# Designing a minibinder for a Flavobacterium receiver domain protein

Target sequence: MKNIYFADDDPDDREIFAEIFYEMFPLAGLRLFENGKALMEALSVKPDPLPDLILLDLQMPLKDGFECLKEIRSCSEDIKDIRVIIFSTSGNPRTMERAFGMGADFYAVKPVSYSDLKFLIRRVMEIDWKDPHAGHGFLLS

Starting binder sequence: PSQEELKELQEEIEQAKEDVYQQVLKLQKPTREEVEKLEAVLESGGGIEKALEIMAIIAKLEAAKKKLRDRFKELMRQLIEVEAKRRQ

The two are predicted to dock like this:
């Protein structure tokens, strides 16, 4: 896995994630988006290569994470199959069920410690996308 | 510095990163709450004075969080230097 898109409106989440990500995976690509509209605009140009994974916050201005997920899954075959992990502060089972029903590949709850965030980033990068649910449930915790 | 001293410094840097992360988390929820309050005031036509009060609170919270992000970035830079020295 070499190329990640991360959409989150909170500069703290984006910047701290990016610092940890580059330290752990300096050869991987990361592209940050401040909101769902910016993410969908970037996808609409059909970038080459497409991202291997989209990490998607739920609460964003202009276009929220559920709206983005719905649009991604409604796109052409090349975009609709991009892997999506919801990355949210909410551990609410109803929210997770909605994400699952809308076609998210995984759900991750934003950790409350730096060490857990670092561990989660490693687990995300270790997912074998040829067999993604081997060894992983829908909730990446 | 000795390898033992570098190890202790690395551990101190890791703990400092945890502390900074916790401080950022403490400020995220209040900031989001203030943003939501501002949006509600603007939607309701709640008056310019109230909106300005909320905007000032948000600005202070955002400035504090930016200072914490800058400290986190500096800690990451220091960690990279320490790790490089430990490999020598």
């Amino acid at each position: 896995m070499k190329n990640i898109y991360f959409a989150d409106d909170d500069p703290d989440d984006r910047e701290i994630f990016a610092e940890i990500f580059y330290e752990m995976f300096p050869l991987a690509g990361l592209r940050l988006f401040e909101n769902g509209k910016a993410l969908m605009e970037a996808l609409s140009v059909k970038p080459d290569p497409l991202p291997d994974l989209i990490l998607l916050d739920l609460q964003m201005p202009l276009k929220d994470g559920f709206e983005c997920l719905k649009e991604i899954r409604s796109c052409s075959e090349d975009i609709k199959d991009i892997r999506v992990i919801i990355f949210s502060t909410s551990g609410n089972p109803r929210t997770m069920e909605r994400a699952f029903g809308m076609g998210a590949d995984f759900y991750a709850v934003k950790p409350v410690s730096y060490s857990d965030l670092k561990f989660l980033i490693r687990r995300v990068m270790e997912i074998d996308w040829k067999d993604p649910h081997a060894g992983h449930g829908f909730l990446l915790s | 510095p000795s390898q033992e001293e570098l190890k202790e410094l690395q551990e101190e840097i890791e703990q400092a990163k945890e502390d900074v992360y916790q401080q950022v988390l403490k400020l995220q929820k209040p900031t989001r709450e203030e943003v939501e309050k501002l949006e509600a005031v603007l939607e309701s036509g709640g008056g310019i004075e109230k909106a300005l009060e909320i905007m000032a609170i948000i600005a202070k919270l955002e400035a504090a969080k930016k200072k914490l992000r800058d400290r986190f970035k500096e800690l990451m830079r220091q960690l990279i230097e320490v790790e490089a020295k430990r490999r020598q």

The target is a response regulator receiver domain-containing protein from Flavobacterium. Its site combines an acidic stretch (D10, D12, D13, E15, E19, E23) with nonpolar surface formed by I16, I20 and parts of the segment from P111 to L117. The 88-residue binder lays two helices across this site.

All structures and shifts in binding described here come from computation, not experiment. Each variant is built on, and compared with, the template, meaning the best design so far.

## Helix 1 at the nonpolar surface

Q: What does Y21V, on the binder's helix 1, do?

A: Predicted affinity falls sharply. Binder Y21 lies against target I16, S113, Y114 and L117 and hydrogen bonds to the backbone of P111. Valine is much shorter and has no hydroxyl, so it probably cannot keep these contacts. No reliable bound structure emerges.

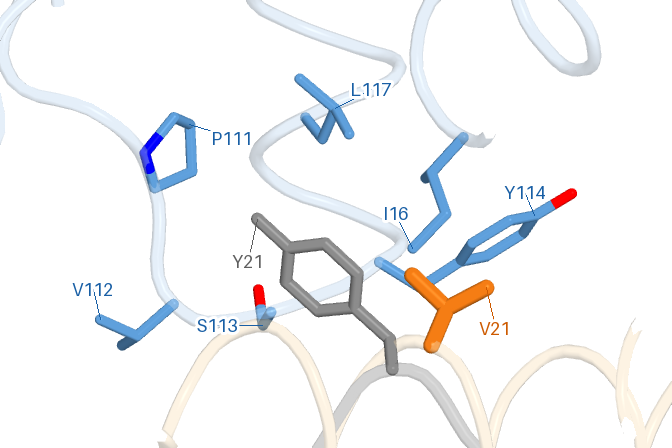
Y21V, with the old side chain in gray, the new one in orange and target residues, including I16, P111 and Y114, in blue. The close-ups each come from a single predicted structure, whose polar contacts are dashed; the text goes by what most predictions agree on, which may be fewer bonds.

Q: How does Y21F compare?

A: It is also expected to be a much weaker binder, with no dependable placement on the target. Phenylalanine keeps the ring and lacks only the hydroxyl, which suggests that the hydrogen bond to target P111 matters greatly.

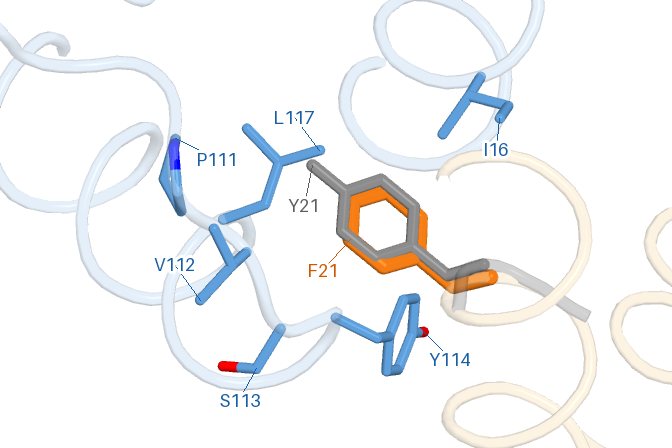
Y21F beside target P111, Y114 and L117.

Q: And Y21I?

A: Again predicted affinity drops steeply, and the complex is uncertain. Isoleucine offers nonpolar bulk but, like valine and phenylalanine, has no side-chain group that can bond to the target's backbone.

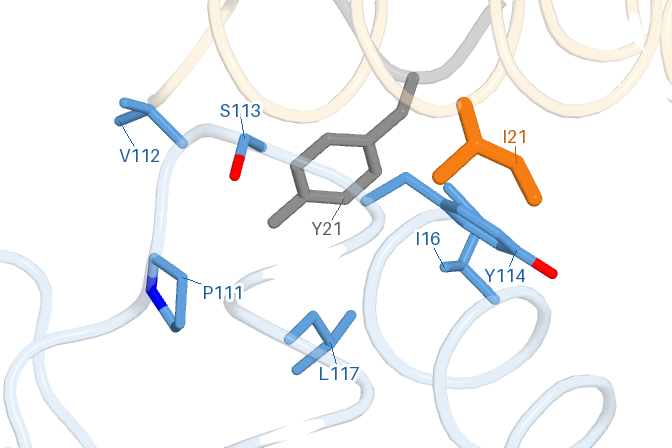
Y21I beside target I16, P111 and Y114.

## Both helices along the site

Q: What follows from V24L/F72D/K73V, spanning both helices?

A: A large fall in predicted affinity follows, with no trustworthy pose. In the template, V24 touches target D12 and I16, F72 covers target I16, E19, I20 and Y114, and K73 rests on target E19. Aspartate at 72 plausibly strips away nonpolar packing and repels E19, though its effect is not isolated.

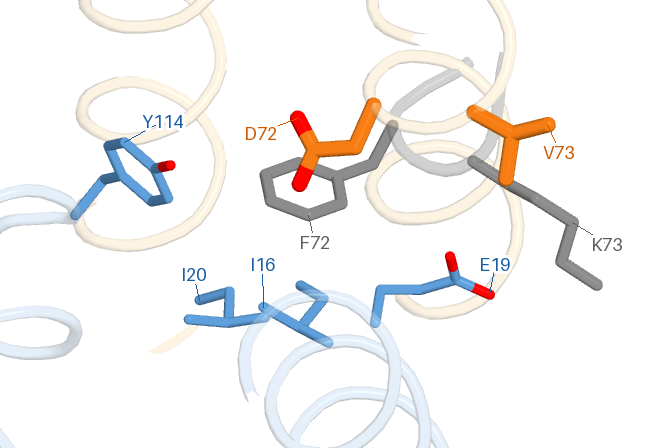
F72D and K73V overlaid on the template's pose, with target I16, E19, I20 and Y114.

Q: How does E18M/L25Y/K65R, also on both helices, fare?

A: Modelled binding is far weaker. Binder E18 hydrogen bonds to the backbone of target Y114 and S115, which methionine cannot reproduce. Binder L25 meets target V112, where tyrosine may be too bulky, while K65 forms a salt bridge with target D12 that arginine could in principle keep. Without a credible structure, the cause stays open.

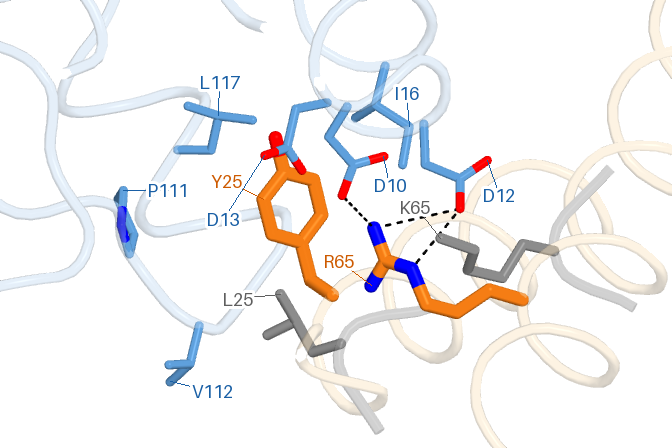
L25Y and K65R with target residues including D10, D12 and V112.

Q: What about E18I/K65A/R69W?

A: Predicted affinity falls a long way, and no convincing complex forms. Besides E18's hydrogen bonds, the binder gives up the salt bridges from K65 to target D12 and from R69 to target D12 and E15. Any of these losses could contribute.

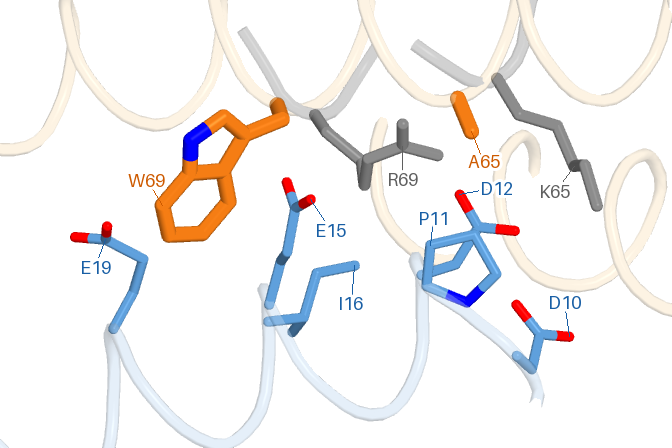
R69W and K65A overlaid on the template's pose, near target D12 and E15.

Q: What happens with R32Q/R69T/K73A?

A: This variant is expected to bind much more weakly. On helix 1, Q32 loses the arginine's salt bridge to target D10. On helix 2, T69 touches target D12 and I16 but forms no salt bridges, and A73 only grazes target E15 and E19. Removing positive charge opposite such an acidic surface is a likely cause.

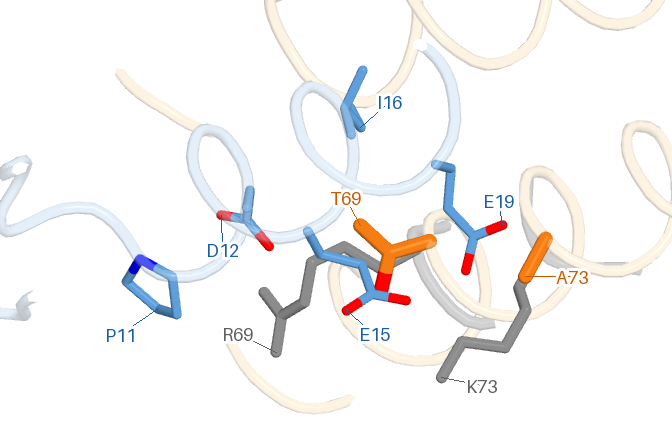
R69T and K73A facing target D12, E15, I16 and E19.

## The edges of the interface

Q: Where does E14L/E81A/E83K lead?

A: It leads to far lower predicted affinity and an unresolved binding mode. On helix 1, leucine cannot keep E14's hydrogen bond to target Y114. On helix 2, E81 has no lasting target contact, and E83 sits near the like-charged target E23. Lysine there looks chemically suitable, so the contacts explain the result only in part.

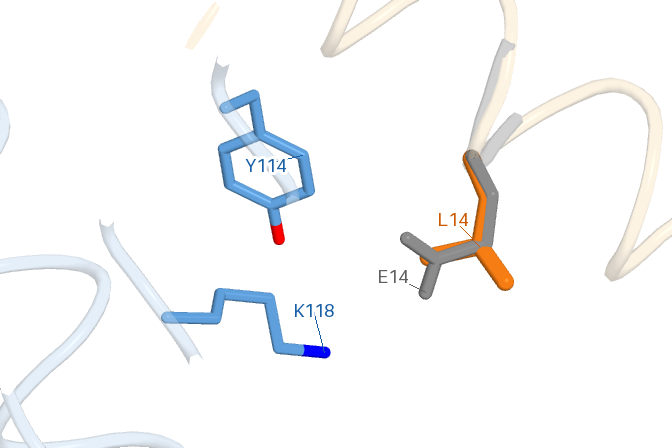
E14L beside target Y114 and K118.

Q: What does K73Y, on helix 2, do alone?

A: Expected binding weakens greatly, and the binder's placement becomes unreliable. Binder K73 lies against target E19. A flexible, positive side chain may suit that acidic neighbour better than a bulky, neutral ring.

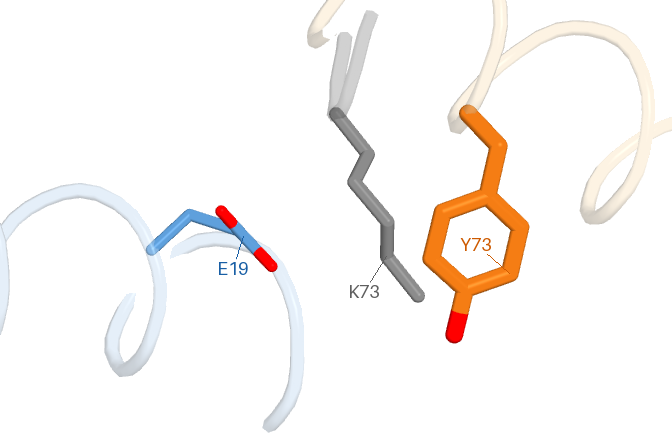
K73Y overlaid on the template's pose, beside target E19.

## Around target D12 and Y114

Q: How does E8K/P30K/K65R turn out?

A: Predicted affinity rises, and this variant becomes the template. Where binder K65 pairs only with target D12, R65 bridges both D10 and D12, and binder Q28 gains contact with D12. Arginine's broad charged tip is well suited to neighbouring carboxylates.

Helix 1 positions 8 and 30 make no lasting target contact before or after, but added positive charge or the removal of a helix-disrupting proline could help. Credit belongs to the set, especially as K65R also appears in E18M/L25Y/K65R, where predicted affinity falls.

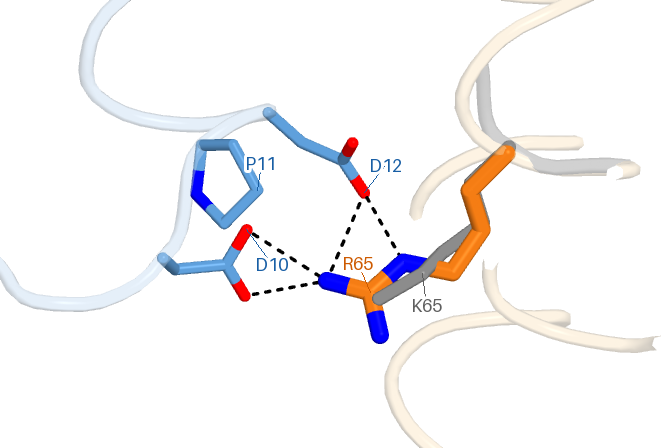
K65R with target D10, P11 and D12.

Q: What is the effect of R65E?

A: A much weaker binder is expected, with no well-defined complex. Glutamate replaces the partner of target D10 and D12 with a like charge, probably turning attraction into repulsion.

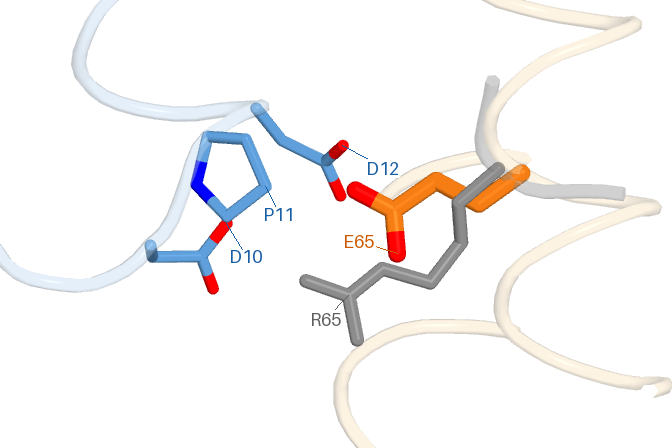
R65E overlaid on the template's pose, with target D10, P11 and D12.

Q: What comes of K17M, on helix 1?

A: This variant is expected to be a stronger binder and becomes the template. Binder K17 both touches and hydrogen bonds to target Y114. M17 keeps the packing without the bond, and binder M76 gains contact with target I20. Methionine may cover the aromatic ring without the cost of partly burying a charge.

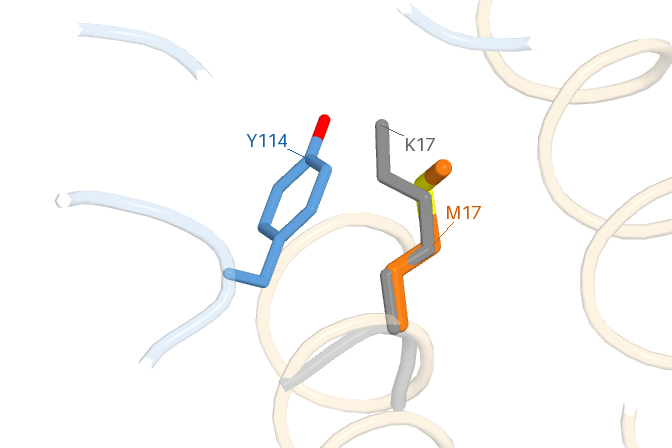
K17M beside target Y114.

Q: How does the binder respond to E18Y/Q22W/R65Y?

A: Its predicted affinity falls heavily, leaving no reliable pose. Template residues E18 and Q22 hydrogen bond to the target backbone, at Y114 and S115 and at V112 respectively, while R65 pairs with target D10 and D12. Large aromatics may disrupt these polar links or crowd the site, but their separate effects are unknown.

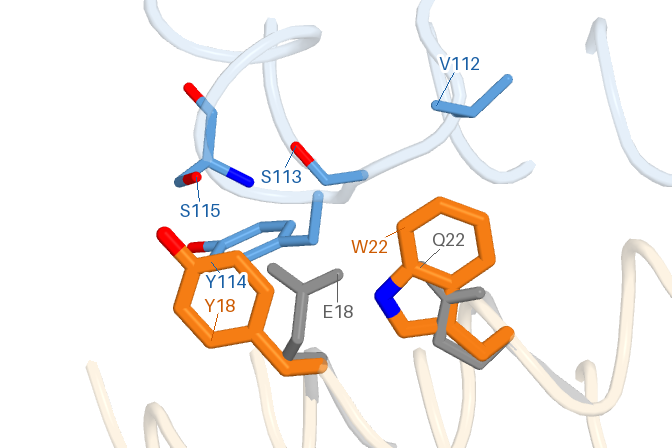
E18Y and Q22W overlaid on the template's pose, with target V112, S113, Y114 and S115.

## Charged pairs across the interface

Q: What does E14D, on helix 1, do?

A: Predicted affinity holds about level, and the template keeps E14. In this template E14 forms a salt bridge with target K118, whereas the shorter D14 scarcely reaches target Y114 or K118. That bridge therefore seems to add little.

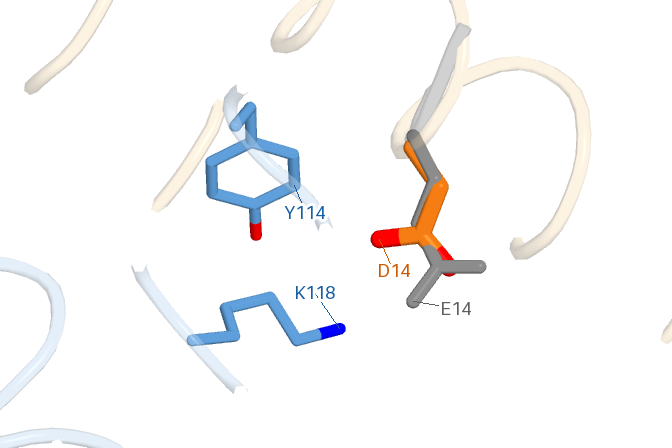
E14D beside target Y114 and K118.

Q: And E83K by itself, near the end of helix 2?

A: Expected binding is essentially unchanged, so E83 stays. K83 replaces a like-charge pairing with a salt bridge to target E23, yet brings no clear gain, perhaps because water screens charges at the rim. This hints that E83K is not the main problem in E14L/E81A/E83K, although the template differs.

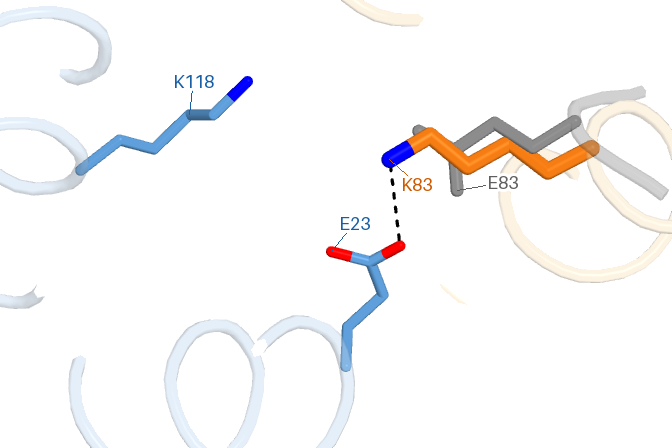
E83K with target E23 and K118.

Q: What does R65S bring?

A: Predicted affinity falls, and R65 stays. Serine only brushes target D12, the salt bridges to D10 and D12 disappear, and binder Q28 loses a hydrogen bond to D12. The fall is milder than with R65E, consistent with losing attraction without adding repulsion.

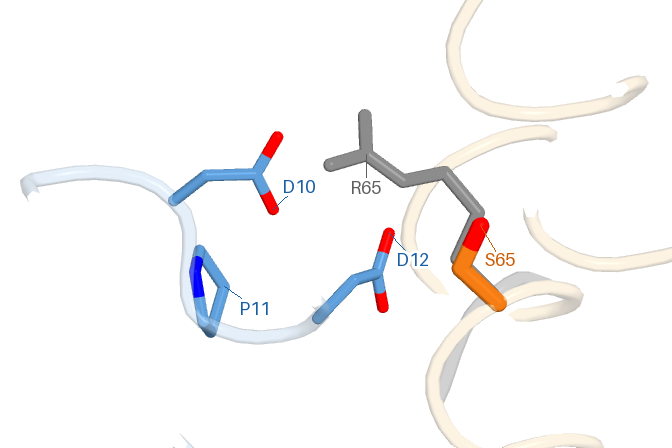
R65S with target D10, P11 and D12.

## The whole interface

The best design carries E8K/K17M/P30K/K65R and is expected to be a much stronger binder than the starting design.

Final binder sequence: PSQEELKKLQEEIEQAMEDVYQQVLKLQKKTREEVEKLEAVLESGGGIEKALEIMAIIAKLEAARKKLRDRFKELMRQLIEVEAKRRQ

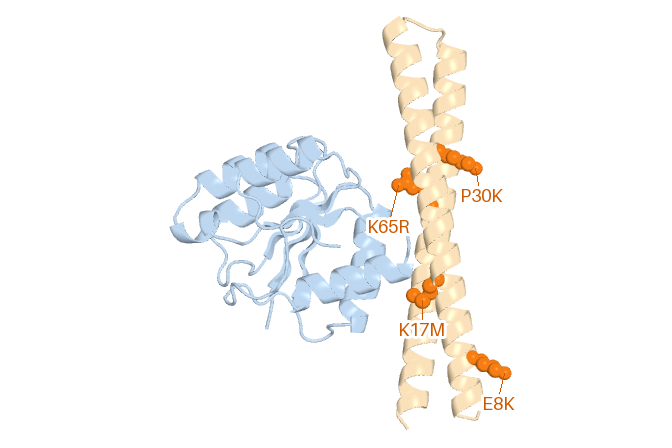
The final complex, with the target in pale blue, the binder in pale orange and side chains that differ from the start as orange spheres.

At the target's nonpolar surface, the predictions favor tyrosine at binder position 21, apparently for its hydroxyl as well as its packing, and methionine over lysine at 17. Binder F72 and the backbone-bonding E18 and Q22 also look worth keeping, though they are changed only in combinations.

Facing the target's acidic stretch, the predictions favor long, positive binder side chains: arginine at 65, lysine at 73 and, on less direct evidence, arginine at 69. Salt bridges from binder positions 14 and 83 appear to matter little. The changes to avoid are purely nonpolar replacements for Y21, an acidic or small residue at 65, tyrosine at 73, and combinations that remove several polar contacts at once.